Designing a minibinder against an NAD-dependent epimerase/dehydratase from Fluviicola

Target sequence: MEKIVIAGGSGFIGTGLANQLRNAGHEVWILSRKETDLPHFSLNWNPLANQIDERALEGTTILINLCGAELAAKRWTKSRIAELFDSRVQTTHFLRDCFKNSNSLKQYISASGAVAYGFDHPEKTYTEEDSFGSDIISEITRKWEQAADSFQDICKVSKVRIAVVLSEKGGALEKLANPIKKGFGGVLGSGEQAIPWIYSQDLYRIFEFVLINQLEGSFHASAGNTTNKELTKLIAKRLNKRLLPAIPAFMVRLLFGKMAMMLLYGNKVSNTKISSAGFSFQHANLNSTIQRIFG

Starting binder: DDDEDLLEALFDLLFDFFQMLMNDDDDSEDLLPKLGEVLDLLEKLEDRGSGSDGDDDDDSDADELEAMRRFLRRIRDRYERARRRRRRR

The two are predicted to dock like this:
Amino acid sequence: MEKIVIAGGSGFIGTGLANQLRNAGHEVWILSRKETDLPHFSLNWNPLANQIDERALEGTTILINLCGAELAAKRWTKSRIAELFDSRVQTTHFLRDCFKNSNSLKQYISASGAVAYGFDHPEKTYTEEDSFGSDIISEITRKWEQAADSFQDICKVSKVRIAVVLSEKGGALEKLANPIKKGFGGVLGSGEQAIPWIYSQDLYRIFEFVLINQLEGSFHASAGNTTNKELTKLIAKRLNKRLLPAIPAFMVRLLFGKMAMMLLYGNKVSNTKISSAGFSFQHANLNSTIQRIFG
Amino acid sequence: DDDEDLLEALFDLLFDFFQMLMNDDDDSEDLLPKLGEVLDLLEKLEDRGSGSDGDDDDDSDADELEAMRRFLRRIRDRYERARRRRRRR
């Protein structure tokens, strides 16, 4: 069994992942920026102060990094965009410096993003071998994976390109569902923009699968592809709510500025690489997944 | 420049309104006053533009503002009808 340290593990993905790995019998520690009243099985760190509890380094065999400021939490000012880059790149460089002389680290597993291939070819289903796009999300993701690759001289490197996570708590699904619950929901723009998706439990299983099999390289964590229209209508049906008329694309652009690209555009991705490696999704049907989440 | 100030205020109000929609903690009772502020500002922008229409040059901007105003009025009207039915019970 492994000793696993999770950076960025106090969020909903990290908590669920830690529970999954502990239930499998691994020793799991979450890095926390809290200095007092640490959660159980947490160790203190502060990348800005170049501080990490030495117990996070001692005998650690697997490092999982989920750090990154939430893309949609704030308007994309110049300083916010810099924060989106720095929260991913600088924390990775700090962790690499911490582990550069490790004799025990076997694998570094980084979060990454599946919606990073640009928007020029909406009909295409992208593979992990395709180049990232040139938009700002794609550039953040490219820099993120480049920073992860700096671990290659220390250990095996894996990048999990995470699709839109569907979960009972938090995340993008909650933000999409809340307007619908309030009676103000609507399809955004044409509604044809692709949304690759994954149920949170399968995301945890992908991280576990990658570490157990010591897989290297990049892998899409995506169960399938839907559209904004299909997903929005499915949520509304499940909640027994009527939708407003489609929200015009120009309104989305006016409201969200540069962030509007996240709402009006998307790309499809393939899960063939991880499926061919032997992974089986437990929740591959969108309708039944949404039914499970909303009950 | 007064038009630019009004447009900036509109963007700020619209952003606040949609943040209130997406956040789990916001009460639906606060949504209607905020939407009213947005609609009032849109009326001010419409009134300032109404006297200059001998010229076809600016149709795309006017069309977008009008489409936005119509959409937001539909939202308000639907919400107010639902609110009145609740009060009658």

All structures and binding effects here are computed rather than measured.

1. In comparison to the starting design, our first reference, the binder carrying F17E+F18D shows a predicted loss of affinity. In the binder's first helix, Phe17 rests against target Phe184, and Phe18 against target Leu255 and Phe256. The candidate cannot be placed reliably, plausibly because carboxylates are costly to bury against such nonpolar side chains.

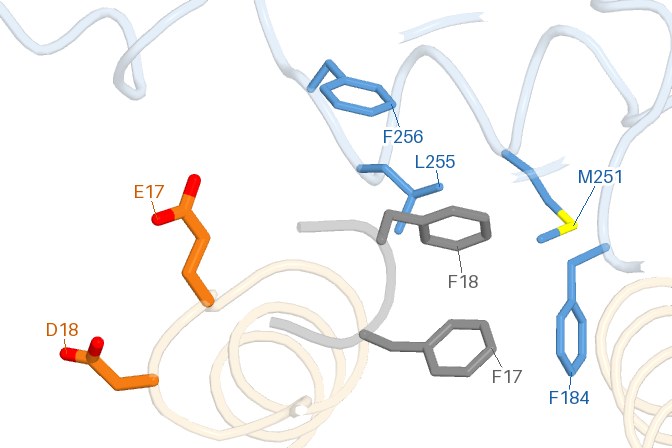
F18D and F17E overlaid on the earlier pose near Phe184, Leu255 and Phe256, with old side chains gray, new ones orange and target residues blue. These views use one predicted model apiece and draw its polar contacts as dashes; a bond that most other predictions lack is treated as absent in the text.

2. For L14R+L21A, predicted binding is lower. Binder Leu14 originally touches target Leu255, while Leu21 meets target Pro179 and Phe184. No dependable pose emerges. Putting a charge at one hydrophobic contact and shortening another could each do harm.

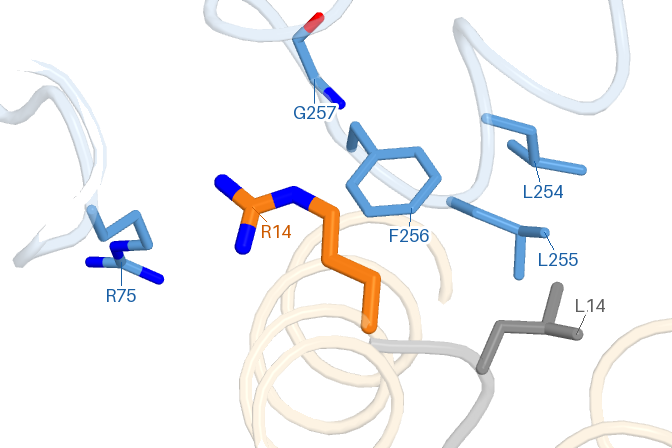
L14R near target Arg75, Leu254, Leu255 and Phe256.

3. If the binder is given F15D+F18W, it is predicted to bind about as well as before. Asp15 gives up the phenylalanine's contact with target Arg75 and only grazes Leu255. Trp18 keeps target Leu255 and Phe256 and adds Met251, suggesting room for a larger ring. A gain and a loss may cancel, and the reference stays.

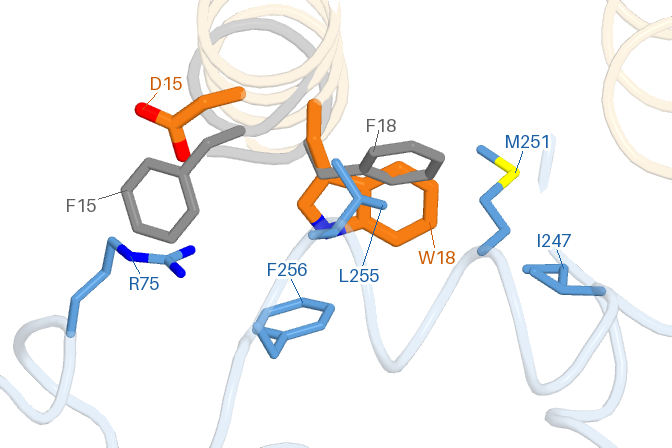
F18W and F15D with target Arg75, Met251, Leu255 and Phe256.

4. Per the model, F11S probably boosts affinity greatly. Binder Phe11 lies against target Leu254; serine keeps that contact and adds a hydrogen bond to its backbone. The pose shifts, bringing binder Leu10, Leu14 and Met22 onto target Leu254, Met251 and Pro179, respectively, although binder Asp12 and Phe15 lose their hold on target Arg75. The smaller side chain may let the helix settle better. This candidate becomes the reference.

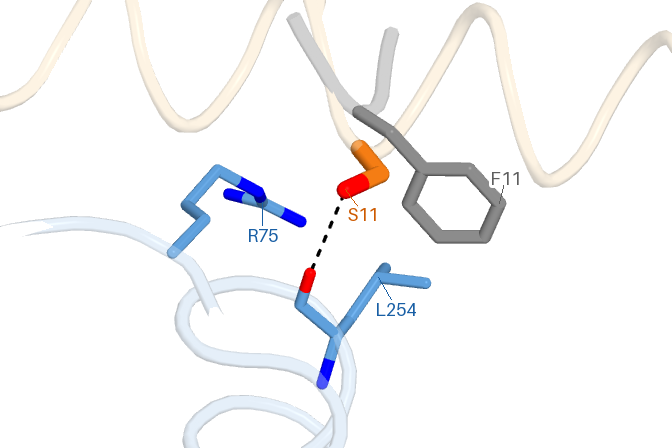
F11S beside target Arg75 and Leu254.

5. Compared with the new reference, the binder carrying Q19L+F71Y shows a large predicted loss of affinity. Leu19 brushes target Ala73, where glutamine had no stable partner. In the third helix, Tyr71 retains target Ile247, Pro248 and Met251, loses Leu244 and hydrogen-bonds to the Pro245 backbone. The binder moves, and its Leu10, Ser11 and Leu14 lose packing on target Leu254 and Met251. That may explain the drop, but neither substitution is isolated.

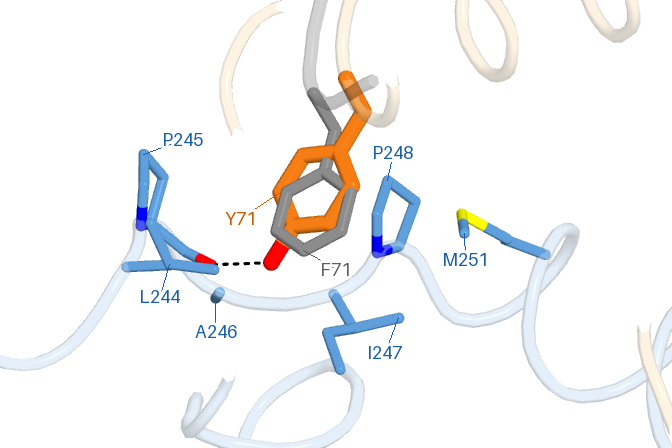
F71Y along target residues Leu244 to Pro248 and Met251.

6. For E64K, modelled binding is lower. Lysine, like glutamate, leans on target Phe250, but the pose changes. Binder Ser11 loses both its packing and its hydrogen bond at target Leu254, and new polar contacts with target Arg75 apparently fail to compensate. A charge reversal in the third helix can thus disturb the first.

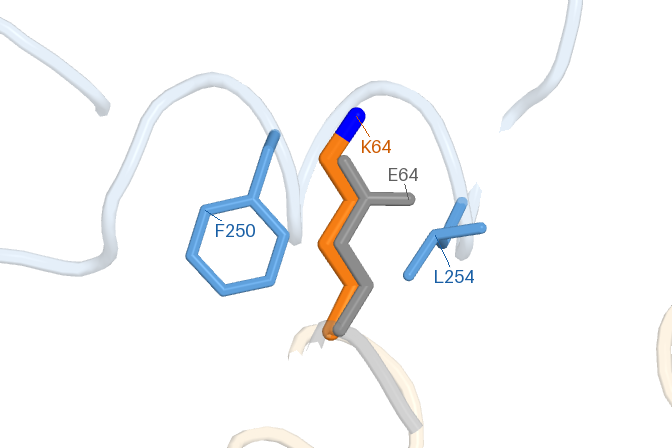
E64K near target Phe250 and Leu254, with the old binder overlaid on the new pose.

7. If the binder is given F18M+E64M+A67M+M68W, it is predicted to bind worse. Met64 and Met67 preserve contacts with target Phe250 and Pro248. However, Met18 trades target Met251 for Phe256, and Trp68 keeps only Met251, whereas the flexible methionine also reached Phe250 and Leu254. In the shifted pose, the added bulk seems to cover this hydrophobic patch less well.

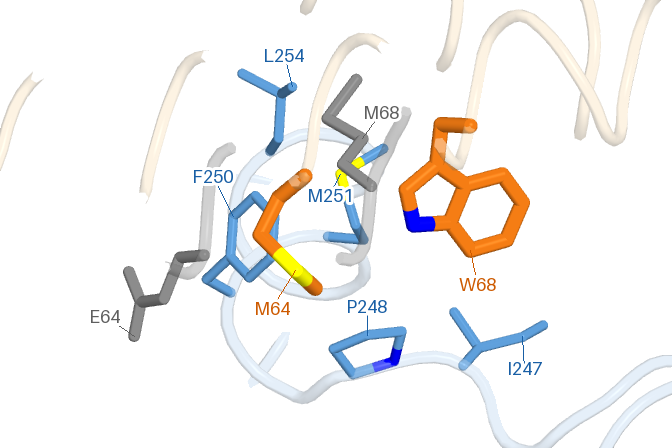
M68W and E64M with target Phe250, Met251 and Leu254.

8. Per the model, E64K+F71Y probably lowers affinity. Lys64 stays on target Phe250, and Tyr71 bonds to the target's Pro245 backbone but loses Leu244 and Pro248. The binder again shifts, with Ser11 and Leu14 losing their packing on target Leu254 and Met251. Since E64K is unfavorable alone, the tyrosine need not be responsible.

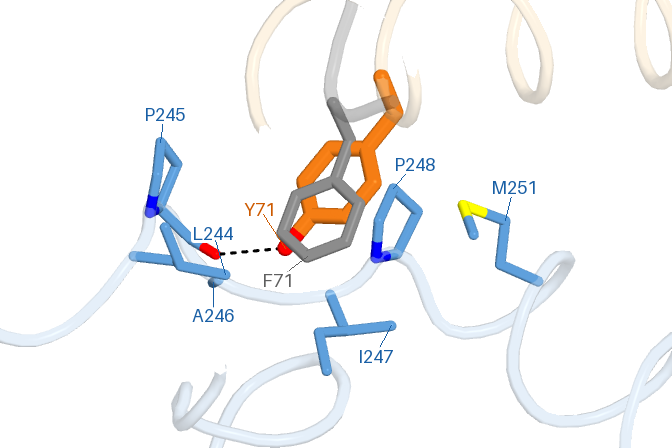
F71Y near target Leu244, Pro245, Ile247, Pro248 and Met251.

9. In comparison to the reference, the binder carrying F15Y+R81E shows a predicted gain in affinity. Tyr15, like the phenylalanine, only skims target Arg75 and Leu255, and position 81 has no lasting contact before or after. Elsewhere, target Arg75 gains a hydrogen bond from binder Ser11 and a salt bridge from Asp12, while binder Asp24 loses its bridge to target Lys182. Any benefit appears indirect, and both substitutions carry forward.

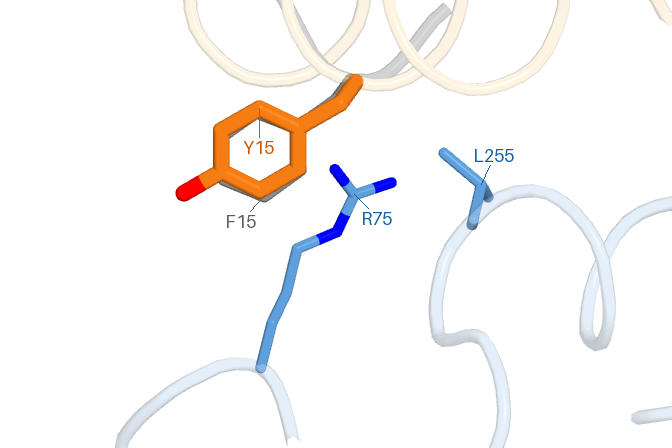
F15Y beside target Arg75 and Leu255.

10. For L21I, predicted binding is lower. Both isomers sit against target Phe184, but binder Arg78 now loses its contact with that ring. Isoleucine branches closer to the backbone and may fit less well, though the contacts give only a partial explanation.

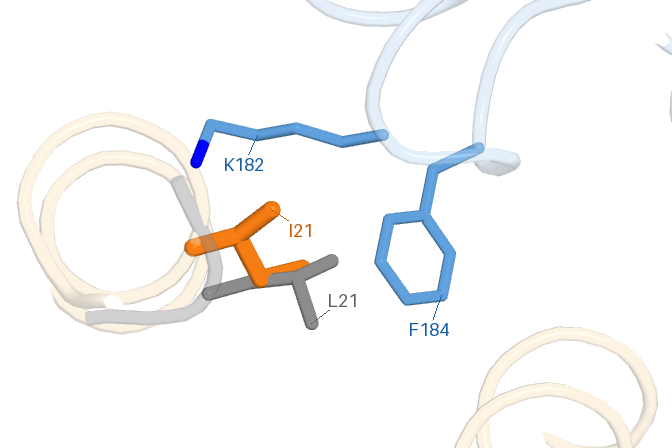
L21I near target Lys182 and Phe184.

11. If the binder is given L7F+A67G+R74E+I75R, it is expected to bind much worse. Phe7 loses the leucine's faint touch on target Phe250 and Leu254, Gly67 leaves target Pro248, and Glu74 remains peripheral. Binder Arg75 keeps the isoleucine's partners, target Phe184 and Leu244, and adds hydrogen bonds to the target backbone. Yet the pose shifts and first-helix packing erodes. Burying a charge or loosening the helix with glycine could outweigh the new bonds.

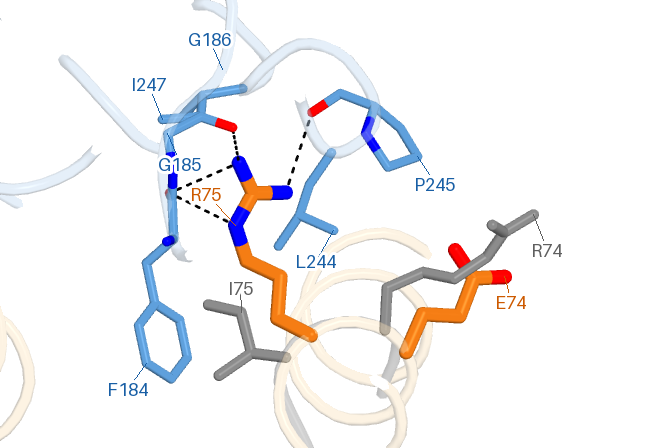
I75R and R74E near target Phe184, Gly185, Leu244 and Pro245.

12. Per the model, F71S probably lowers affinity sharply. The binder's ring spans target Leu244, Ile247, Pro248 and Met251, whereas serine reaches only Pro245. As the pose moves, binder Phe18 leaves target Met251 and Met68 leaves Phe250. This single substitution suggests that a large ring here anchors the surrounding interface.

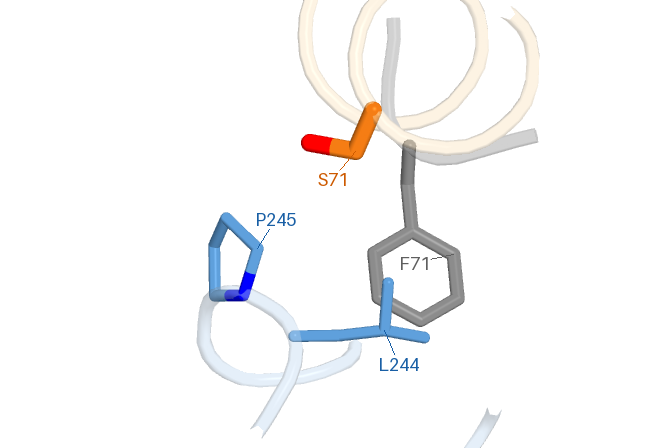
F71S near target Leu244 and Pro245, with the old binder overlaid on the new pose.

13. Relative to the reference, the binder carrying M22L+M68K+L72E+R78K shows a large predicted loss of affinity. It has no reliable pose. In the reference, Met22 contacts target Pro179, Lys182 and Phe184, Met68 and Leu72 both cover target Met251, and Arg78 hydrogen-bonds to the backbone of target Gly183 and Arg242. Charges at 68 and 72 are the likeliest problem, although lysine may also fail to reproduce arginine's bonds.

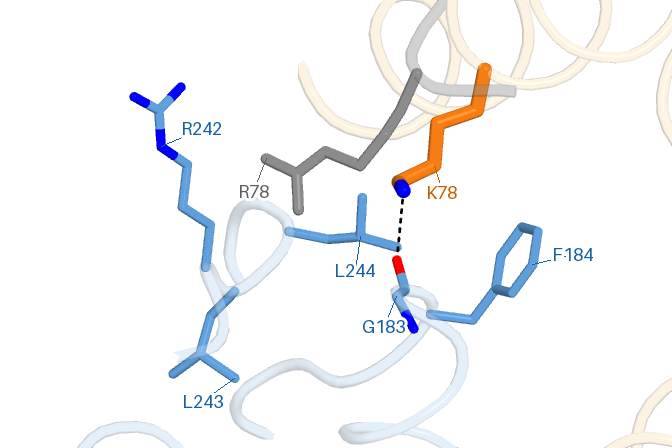
R78K near target Gly183, Phe184, Arg242 and Leu244.

14. For Y15N+E64Y+A67Q+R74Q, predicted binding is far lower. Binder Tyr15 and Arg74 make only glancing contacts in the reference, but Ala67 meets target Pro248, and Glu64 both touches target Phe250 and forms a salt bridge with Arg253. The candidate's placement is uncertain, so losing that bridge and crowding Pro248 are only possible causes.

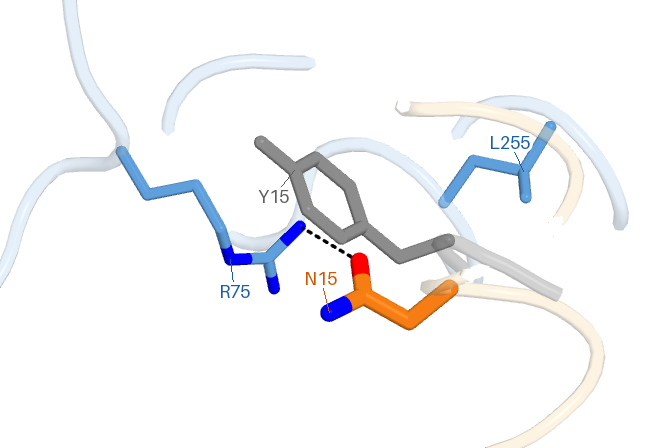
Y15N beside target Arg75 and Leu255.

15. If the binder is given G51A+F71Y+R74I+E80L, it is predicted to bind better. Tyr71 keeps all the phenylalanine's partners, adds target Pro245 and Ala246, and hydrogen-bonds to the Pro245 backbone. Ile74 packs against that proline, which arginine only brushed. Positions 51 and 80 stay clear of the target, though alanine may steady the second helix. Since Tyr71 also appears in lower-ranked candidates, credit belongs to the combination, which becomes the reference.

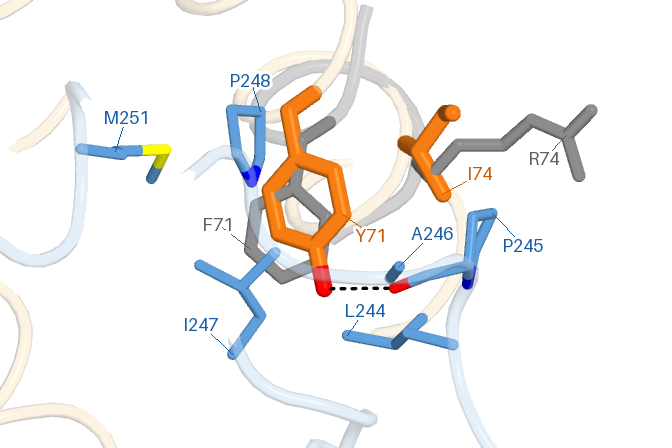
F71Y and R74I along target residues Leu244 to Pro248 and Met251.

The best design carries F11S+F15Y+G51A+F71Y+R74I+E80L+R81E. It has a confidently modelled interface and is predicted to bind far better than the starting binder.

Final binder: DDDEDLLEALSDLLYDFFQMLMNDDDDSEDLLPKLGEVLDLLEKLEDRGSASDGDDDDDSDADELEAMRRYLRIIRDRYLEARRRRRRR

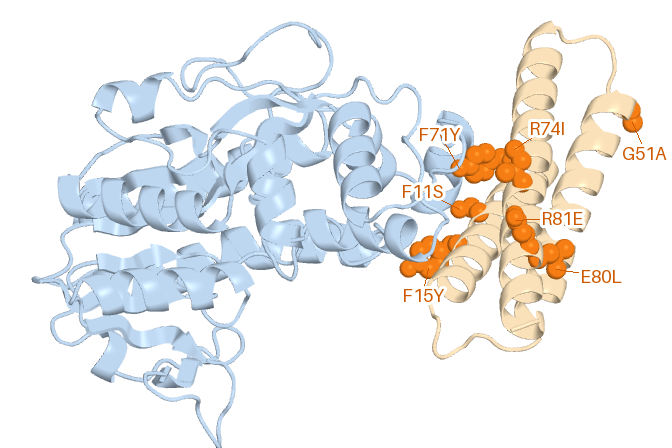
The final complex, with the target pale blue, the binder pale orange and side chains that differ from the start as orange spheres.

The predictions favor a mostly hydrophobic face built from the binder's first and third helices. Binder Leu10, Leu14, Phe18, Leu65, Met68 and Leu72 cover target Phe250, Met251, Leu254 and Leu255, while Leu21, Met22, Ile75 and Tyr79 gather around target Phe184. Position 71 calls for an aromatic ring along the target's 244–248 loop, with tyrosine favored in a combination that includes Ile74.

The favored polar residues have specific partners: a small Ser11 for the target's Leu254 backbone and Arg75, Asp12 for that same arginine, and Arg78 for the target's Gly183 backbone. Glutamate is preferred to lysine at binder position 64, and leucine to isoleucine at 21. The predictions argue against shrinking residue 71, placing charges in the hydrophobic face, or gaining hydrogen bonds at the expense of packing around target Met251 and Leu254.